# Tuning an antibody Fv against 50S ribosomal protein L29

The antibody covers a helical surface of 50S ribosomal protein L29 from Caudoviricetes. Much of this patch is lined with lysine and arginine, with a tryptophan and a methionine offering hydrophobic contact alongside. All structures and outcomes here are predicted by computation, and none has been measured.

Target sequence: MTAKKKPITDPALASWDALNAAVMQMDEKQAQALLKKELAGRKRTMFVKRIHSRINKLRADRERAELEEQIK

Starting Fv: VH: EVQLEESGPELVRPGTSVKISCKASGYTFSNYFLGWVKQRPGHGFEWIGDILSKYGLITNNEKFRGKAILTADTSSSTAYMQLSSLTSEDSAVYFCARLGNDVYAFAYWGQGTSVTVSS VL: DIVLTQAAFSNPVTLGASASISCRSSKSLLTSNGIIFLYWYLQKPGQSPQLLIYQNSNRYSGAPDRFSGSGSGTDFTLRISRVEAEDVGVYYCAQYLQEPITFGGGTKLEIK

Predicted complex (target, then binder):
């Protein structure tokens, strides 16, 4: 191969266990950045799905909080 | 709120194809994995695959490679599954299901589409 | 593939009694961080599956508090305290540890 993809290194992507521990401590922006790293790297389906599921939770929580504030 | 409405029952002949649909409402369709699960008496549930249309990601169970083709139309919030080269083993109820937030499992399910392949 | 094994029928129970439904996995579903990727679904007659328990022991939204999950890395139990008539159906365990995602064969809850 004449071109190599640069490895994307992040301790949270080192293993399934590391990922599951890390995503529970991330905010929405951190989780989105982590998803970009995985998509730019190995694109492992289970990792993508796990990170994306966390992003969806965080977005839903933020949007609900915004709506609840508007109703007050 | 989240609702998945599947197309109606199908009675089809062996060797043909069928395309069933799953129309989603109550959420932003492109932001969630939507999958398909087959249920036959005596065989339980079998995961077929899923799609995340925002990124064009499709995950297939290898058992169904070549049998099932998953697509989506984001503008209509509709997922499709095409089954090809139908045999009696394809007679089943097919569910679409959406991955839940953070629970990492199918949490919202359609009503099921019955497909009957008869000679 | 990870195989999940369930008996086809539970021991029949009287309304108001407790029931237990077992699931055995061919591979440990426990990660080193303590997360267990084992799930429980109920399919009532003529209905779609509904998620009851996620990650072994967490009740999903809408699941009554009389449902509880427990287990080790390969042997899991769904307990139903004070069984009600509406609990009739088939209970499936499922694993989301690895693809392909797989389900148990289902256990039918029977009431005397």

Antibody residues are marked heavy or light, and all others belong to the target. Numbering runs sequentially along each chain.

In the starting model, heavy D102 forms salt bridges with target R50 and R54, while heavy D50 and light E99 pair with K49. Heavy Y104 lies against W16, M46, K49 and R50. This design is the first lead, and each variant is built on and compared with the current lead.

## 1. Heavy N31D + heavy D102Y + heavy V103H + light E99A

This variant comes out behind in the prediction. It cannot be placed reliably on the target, so only the old contacts offer clues. Heavy D102 in CDR-H3 and light E99 in CDR-L3 supply acidic partners for R50, R54 and K49. Removing those charges is a plausible cost, though no change is isolated.

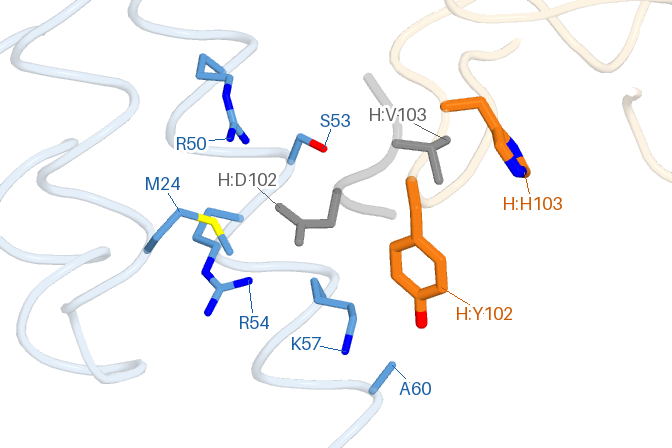
Heavy D102Y and V103H, with old side chains in gray, new ones in orange, and target residues including R50, S53 and R54 in blue. In every panel, a dashed line is a polar contact in that particular model; only those that persist from model to model count as bonds in the text.

## 2. Heavy F33W + heavy N101D + heavy Y104M

The prediction is about level, so the starting design stays. Tryptophan at heavy 33 in CDR-H1 keeps K49 but loses H52. In CDR-H3, the new aspartate gives up packing against N56 and K57, while methionine retains K49 and R50 without W16 or M46. Added packing from heavy D50 to K49 and light E99 to T45 may offset these losses.

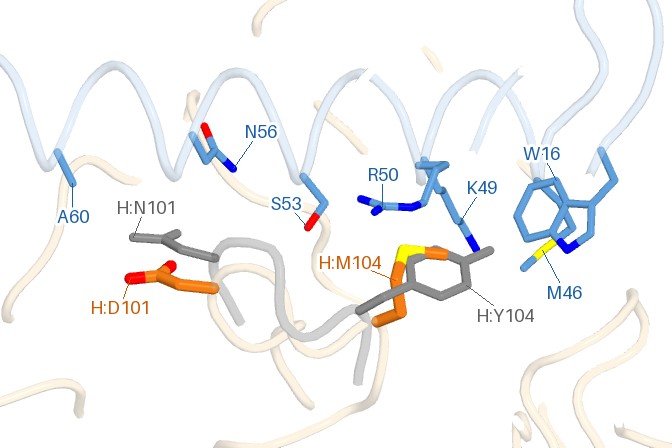
Heavy Y104M and N101D near target W16, M46, K49, R50 and N56.

## 3. Heavy N31G

Glycine here makes a poorer predicted binder. In the current lead, this CDR-H1 residue makes backbone hydrogen bonds with H52 and N56, whereas the variant has no dependable binding geometry. Glycine can form backbone bonds too, so the likelier problem is that its flexibility loosens the loop presenting them.

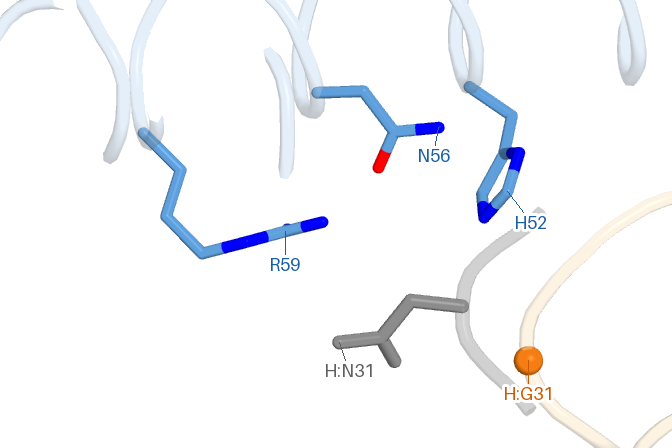
Heavy N31G beside target H52, N56 and R59.

## 4. Heavy Y104M

On its own, this change comes out far ahead in the prediction and becomes the current lead. Methionine touches the same residues as tyrosine: W16, M46, K49 and R50. The contacts alone therefore do not explain the gain. Perhaps a flexible, nonpolar chain fits better than a rigid ring between the hydrophobic residues and the carbon stems of the basic ones. Its companions in variant 2 apparently mask the benefit.

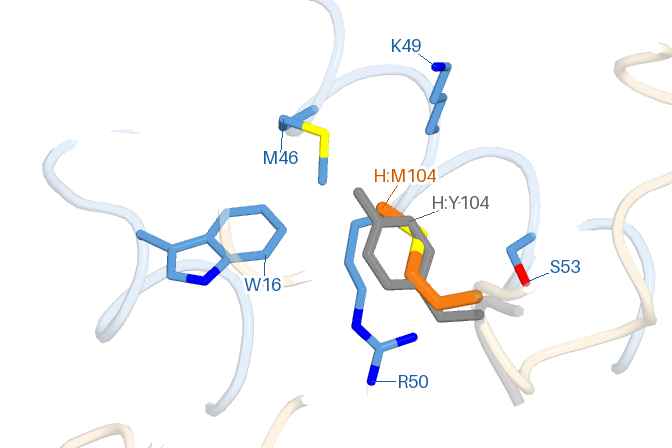
Heavy Y104M among target W16, M46, K49, R50 and S53.

## 5. Heavy N31R + heavy L57H + light N33Y

The combination falls behind the current lead in the prediction. Arginine at heavy 31 preserves the backbone bonds but brings positive charge close to R59. Histidine at heavy 57 in CDR-H2 trades L39 for V48 and a hydrogen bond to T45, and tyrosine at light 33 in CDR-L1 settles against N20 and A21.

Other contacts appear too, but heavy D102 stops packing against R54 and heavy M104 against K49. Those losses or the charge repulsion could outweigh the additions.

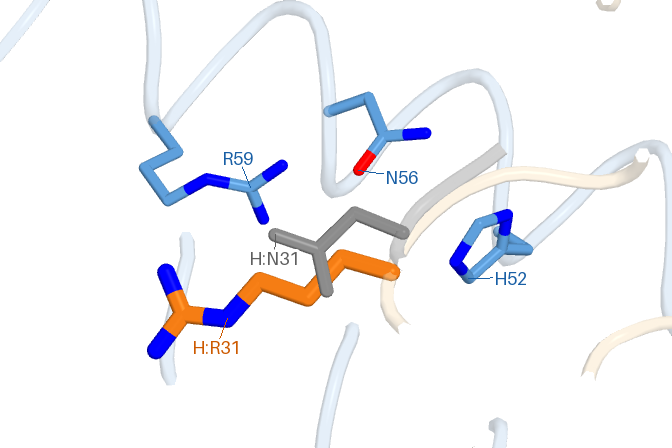
Heavy N31R with target H52, N56 and R59.

## 6. Heavy L52Y + heavy D102E + light Q98P

This is a far poorer predicted binder, and its position on the target is uncertain. Glutamate keeps the charge of heavy D102, but its extra length may upset the network with R50, S53 and R54. Tyrosine could also crowd H52, where heavy L52 rests, and proline could distort CDR-L3 next to light E99. Any of these might be responsible.

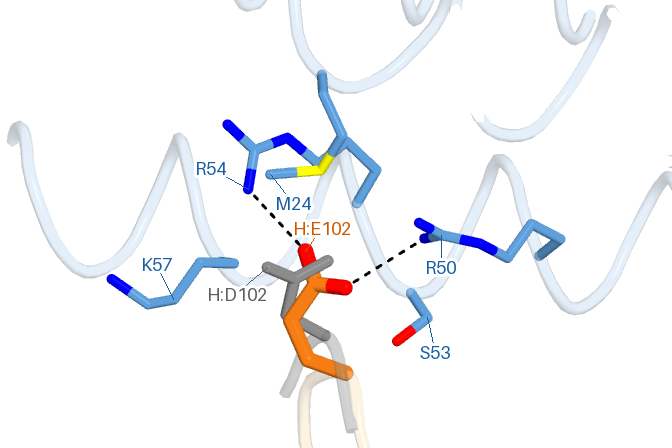
Heavy D102E near target R50, S53, R54 and K57.

## 7. Heavy N101D

The aspartate variant comes out behind in the prediction. Asparagine lies against both N56 and K57, whereas aspartate keeps only K57, and heavy F33 also loses H52. An acid next to a lysine looks attractive, but the neutral amide seems to suit this spot better.

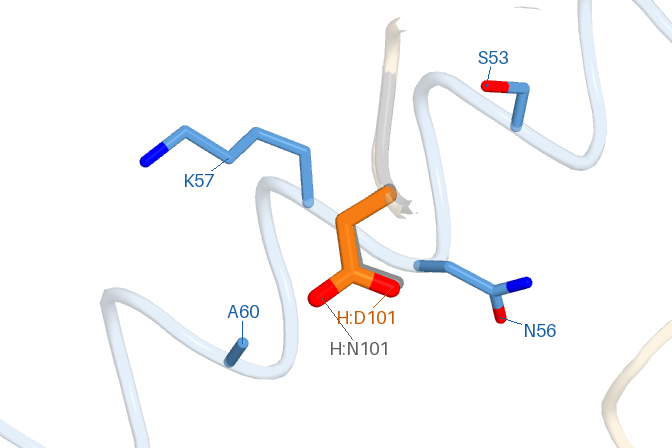
Heavy N101D with target S53, N56, K57 and A60.

## 8. Heavy G100A

Adding this methyl group gives a poorer predicted binder. Both glycine and alanine only graze S53, so the contacts offer no explanation. An effect on the shape of CDR-H3 is possible.

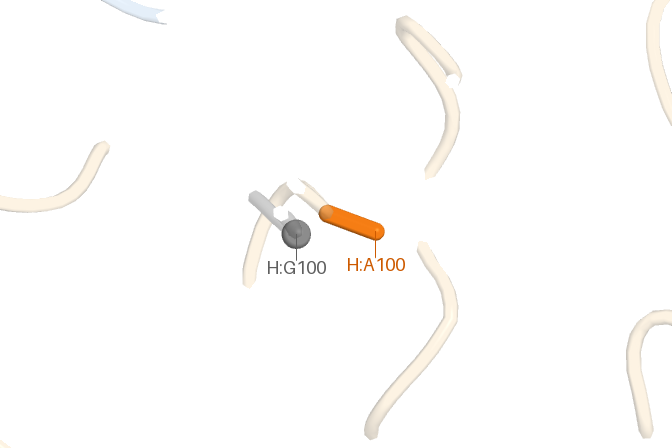
Heavy G100A, with no target residue near enough to be drawn.

## 9. Heavy N31L + heavy F33L + light S32G

Predicted binding is essentially unchanged, and the current lead stays. Leucine at heavy 31 keeps the backbone bonds to H52 and N56 but leaves R59. Glycine at light 32 likewise keeps only its backbone bond to D17, and leucine at heavy 33 holds K49 without H52.

CDR-H2 shifts its contacts toward H52 and K49, while heavy D102 loses its backbone-to-backbone bond with S53. The gains and losses appear to balance.

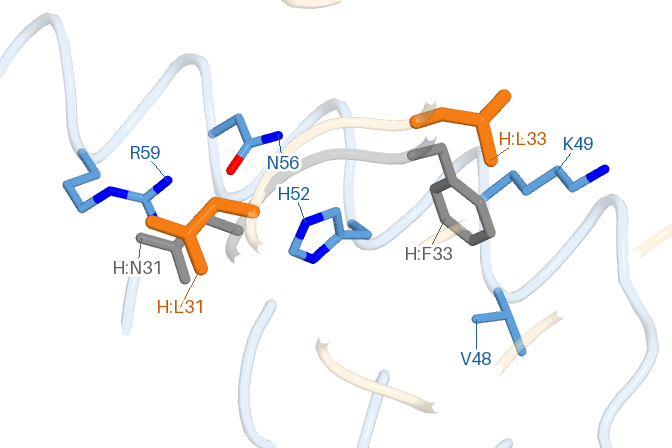
Heavy N31L and F33L alongside target V48, K49, H52, N56 and R59.

## 10. Heavy G100A + heavy V103T + light L97N

Together these make a better predicted binder, and all are carried forward. Leucine at light 97 in CDR-L3 only brushes W16 and M46, whereas asparagine hydrogen bonds to W16. The heavy changes remain in marginal contact with S53.

Nearby, light Y96 gains packing against M46 and a hydrogen bond to K49, and heavy D102 adds a backbone bond to R50, although heavy N31 loses R59 and light I35 loses N20. Since heavy G100A alone is unfavorable, its partners presumably outweigh or alter its effect.

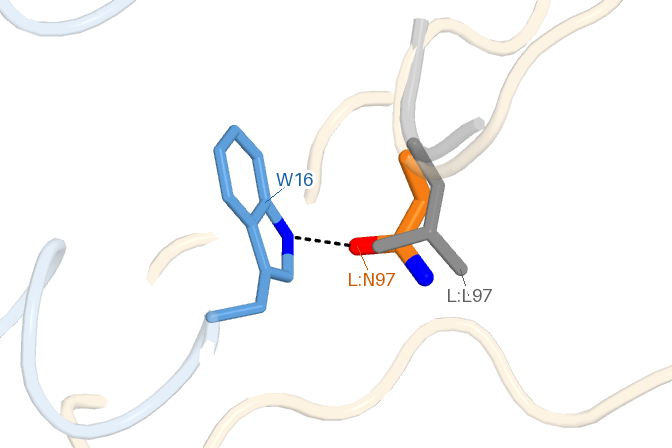
Light L97N next to target W16.

## 11. Light F37Y + light N97K + light E99Y

The prediction puts this variant far behind, with no trustworthy placement on the target. In the current lead, light F37 rests against W16, N20 and R50, light N97 bonds to W16, and light E99 engages T45, M46 and K49. Removing an acid while adding a lysine probably suits this basic surface badly. Variant 1 also removes light E99 and falls behind, but neither variant isolates it.

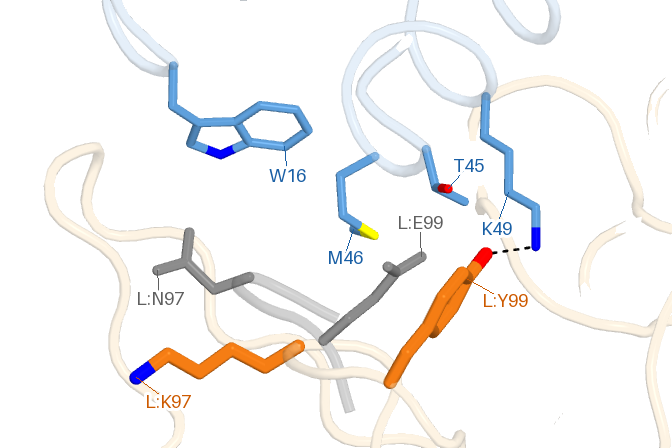
Light E99Y and N97K with target W16, T45, M46 and K49.

## 12. Heavy T103G + heavy M104L + light N97L + light E99D

This set yields a much poorer predicted binder. The shorter acid at light 99 still touches M46 but loses the K49 salt bridge and T45 hydrogen bond, suggesting that reach matters as well as charge. Leucine at light 97 replaces the W16 hydrogen bond with packing, and leucine at heavy 104 contacts W16, K49 and R50.

Glycine at heavy 103 makes little contact and may loosen CDR-H3: heavy N101 leaves N56 and K57, and heavy D102 loses its backbone bond to R50.

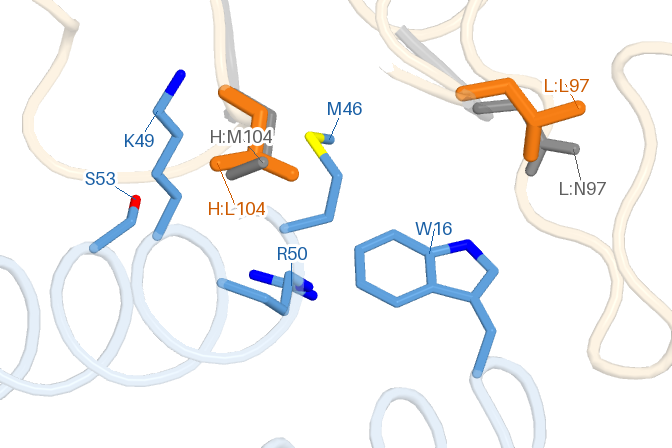
Heavy M104L and light N97L among target W16, M46, K49, R50 and S53.

## 13. Heavy F33N + heavy S53T + heavy L99D + light Q98E

This variant comes out ahead in the prediction and becomes the current lead. The new residues themselves make little contact. Heavy 33 now only skims K49, heavy 99 just reaches target S53, light 98 still grazes M46, and heavy 53 has no lasting partner.

Elsewhere, heavy Y55 gains packing and a hydrogen bond with H52, and heavy L57 meets T45, while CDR-L1 gives up some contact with D17 and N20. A better-seated CDR-H2 or added negative charge near a basic surface could explain the result.

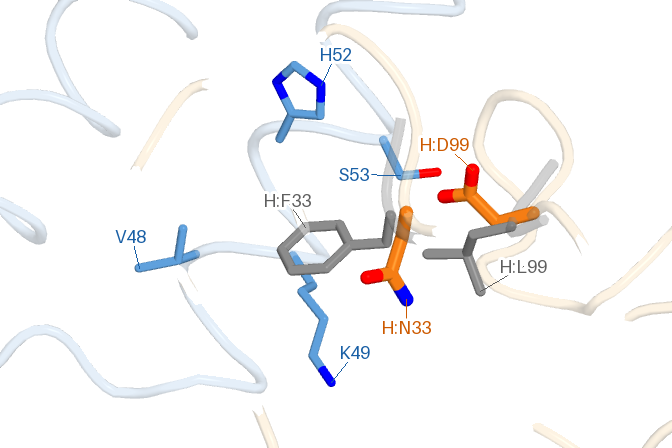
Heavy F33N and L99D near target V48, K49, H52 and S53.

## 14. Light N58K

The prediction hardly moves, and the change is not kept. Neither side chain at this CDR-L2 position makes sustained contact with the target, which may be why a positive charge is tolerated. Light Y96 loses its hydrogen bond to K49 at no evident cost.

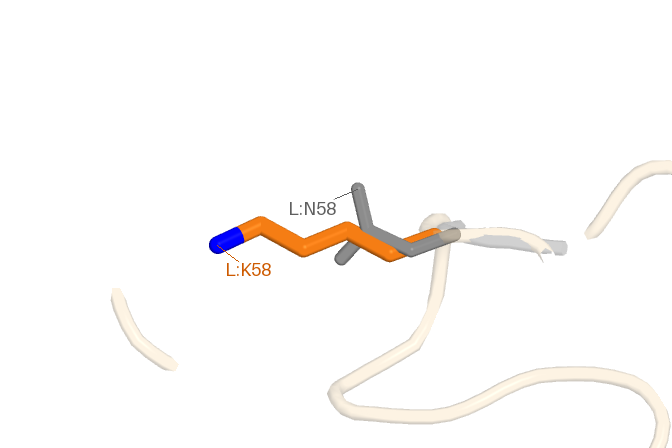
Light N58K, with no target residue close enough to appear.

## 15. Light N97F

Phenylalanine roughly ties with the current lead in the prediction, so asparagine stays. The ring packs against W16 in place of the hydrogen bond. Light Y96 loses M46 and K49, while heavy M104 gains a backbone bond to S53 and CDR-L1 rearranges its contacts. The hydrogen bond to W16 thus looks replaceable, which cautions against crediting it alone for variant 10.

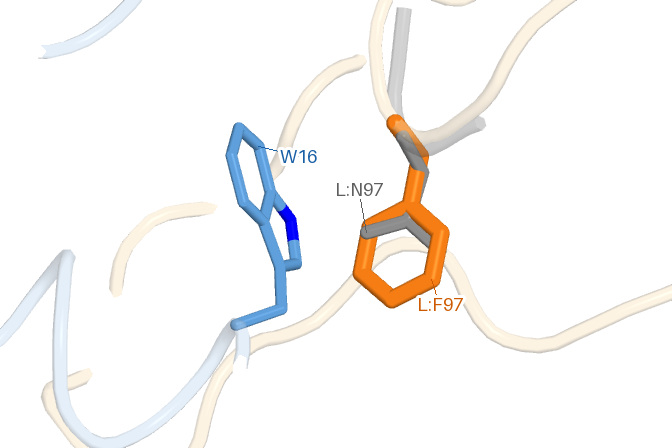
Light N97F beside target W16.

## 16. Heavy N31E

This is neither a better nor a poorer predicted binder, and it is not carried forward. Glutamate keeps the backbone bonds and adds a hydrogen bond to H52 and a salt bridge to R59. Elsewhere, heavy Y55 gains V48 and light F37 loses R50. The new polar contacts may only repay the cost of displacing water from the charged groups.

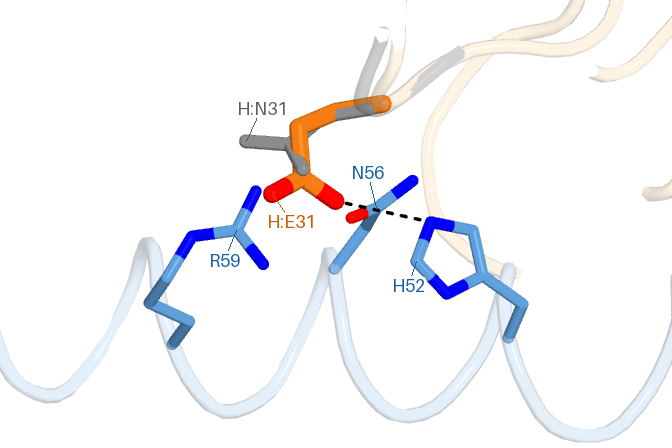
Heavy N31E alongside target H52, N56 and R59.

## 17. Heavy Y32T

With threonine here, the design comes out behind in the prediction. The CDR-H1 tyrosine lies against N56, whereas the smaller residue merely brushes H52. Heavy Y55 also loses its hydrogen bond to H52, heavy L57 its packing against K49, and heavy A100 its backbone bond to S53. The ring may help position the neighboring loops.

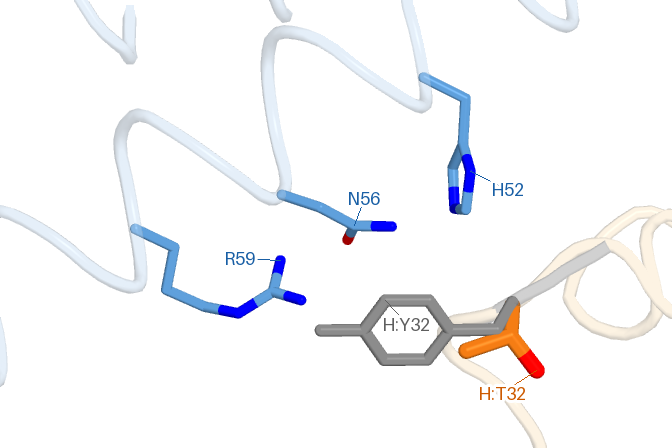
Heavy Y32T near target H52, N56 and R59.

## The final design and what this target wants

The best design is variant 13, a far better predicted binder than the start, with a confidently modelled interface. It carries heavy F33N + S53T + L99D + G100A + V103T + Y104M and light L97N + Q98E.

Final Fv: VH: EVQLEESGPELVRPGTSVKISCKASGYTFSNYNLGWVKQRPGHGFEWIGDILTKYGLITNNEKFRGKAILTADTSSSTAYMQLSSLTSEDSAVYFCARDANDTMAFAYWGQGTSVTVSS VL: DIVLTQAAFSNPVTLGASASISCRSSKSLLTSNGIIFLYWYLQKPGQSPQLLIYQNSNRYSGAPDRFSGSGSGTDFTLRISRVEAEDVGVYYCAQYNEEPITFGGGTKLEIK

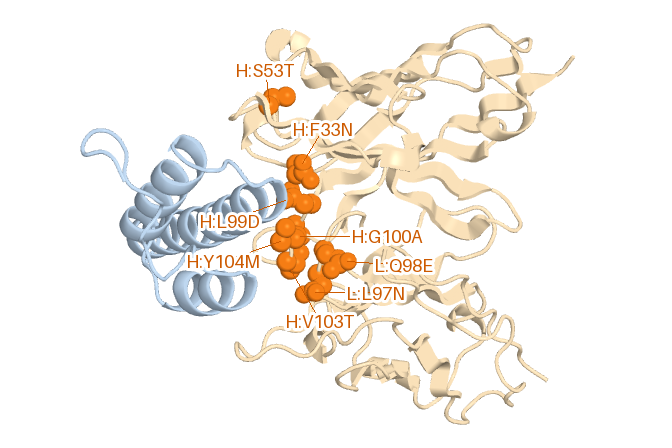
The whole final complex, with the target in pale blue, the binder in pale orange and side chains that differ from the start as orange spheres.

The predictions favor well-placed acids against the basic residues: aspartate at heavy 102 for R50 and R54, and aspartate at heavy 50 with glutamate at light 99 for K49. Every variant altering heavy 102 or light 99 falls behind, even with charge preserved, though always alongside other changes. Heavy 50 is supported by its contact alone.

The clearest gain comes from methionine at heavy 104, against W16, M46, K49 and R50. Single changes also favor tyrosine over threonine at heavy 32 and asparagine over aspartate at heavy 101, both beside N56. Around this core, heavy Y55 covers L35, L39 and H52, and light F37 covers W16, N20 and R50. Light 97 accepts asparagine or phenylalanine, and heavy 31, which bonds through the backbone, accepts asparagine or glutamate.

The predictions argue against glycine at heavy 31 and, more tentatively, against resizing the key acids or adding positive charge at heavy 31 or light 97. An extra hydrogen bond or salt bridge does not by itself make a better predicted binder.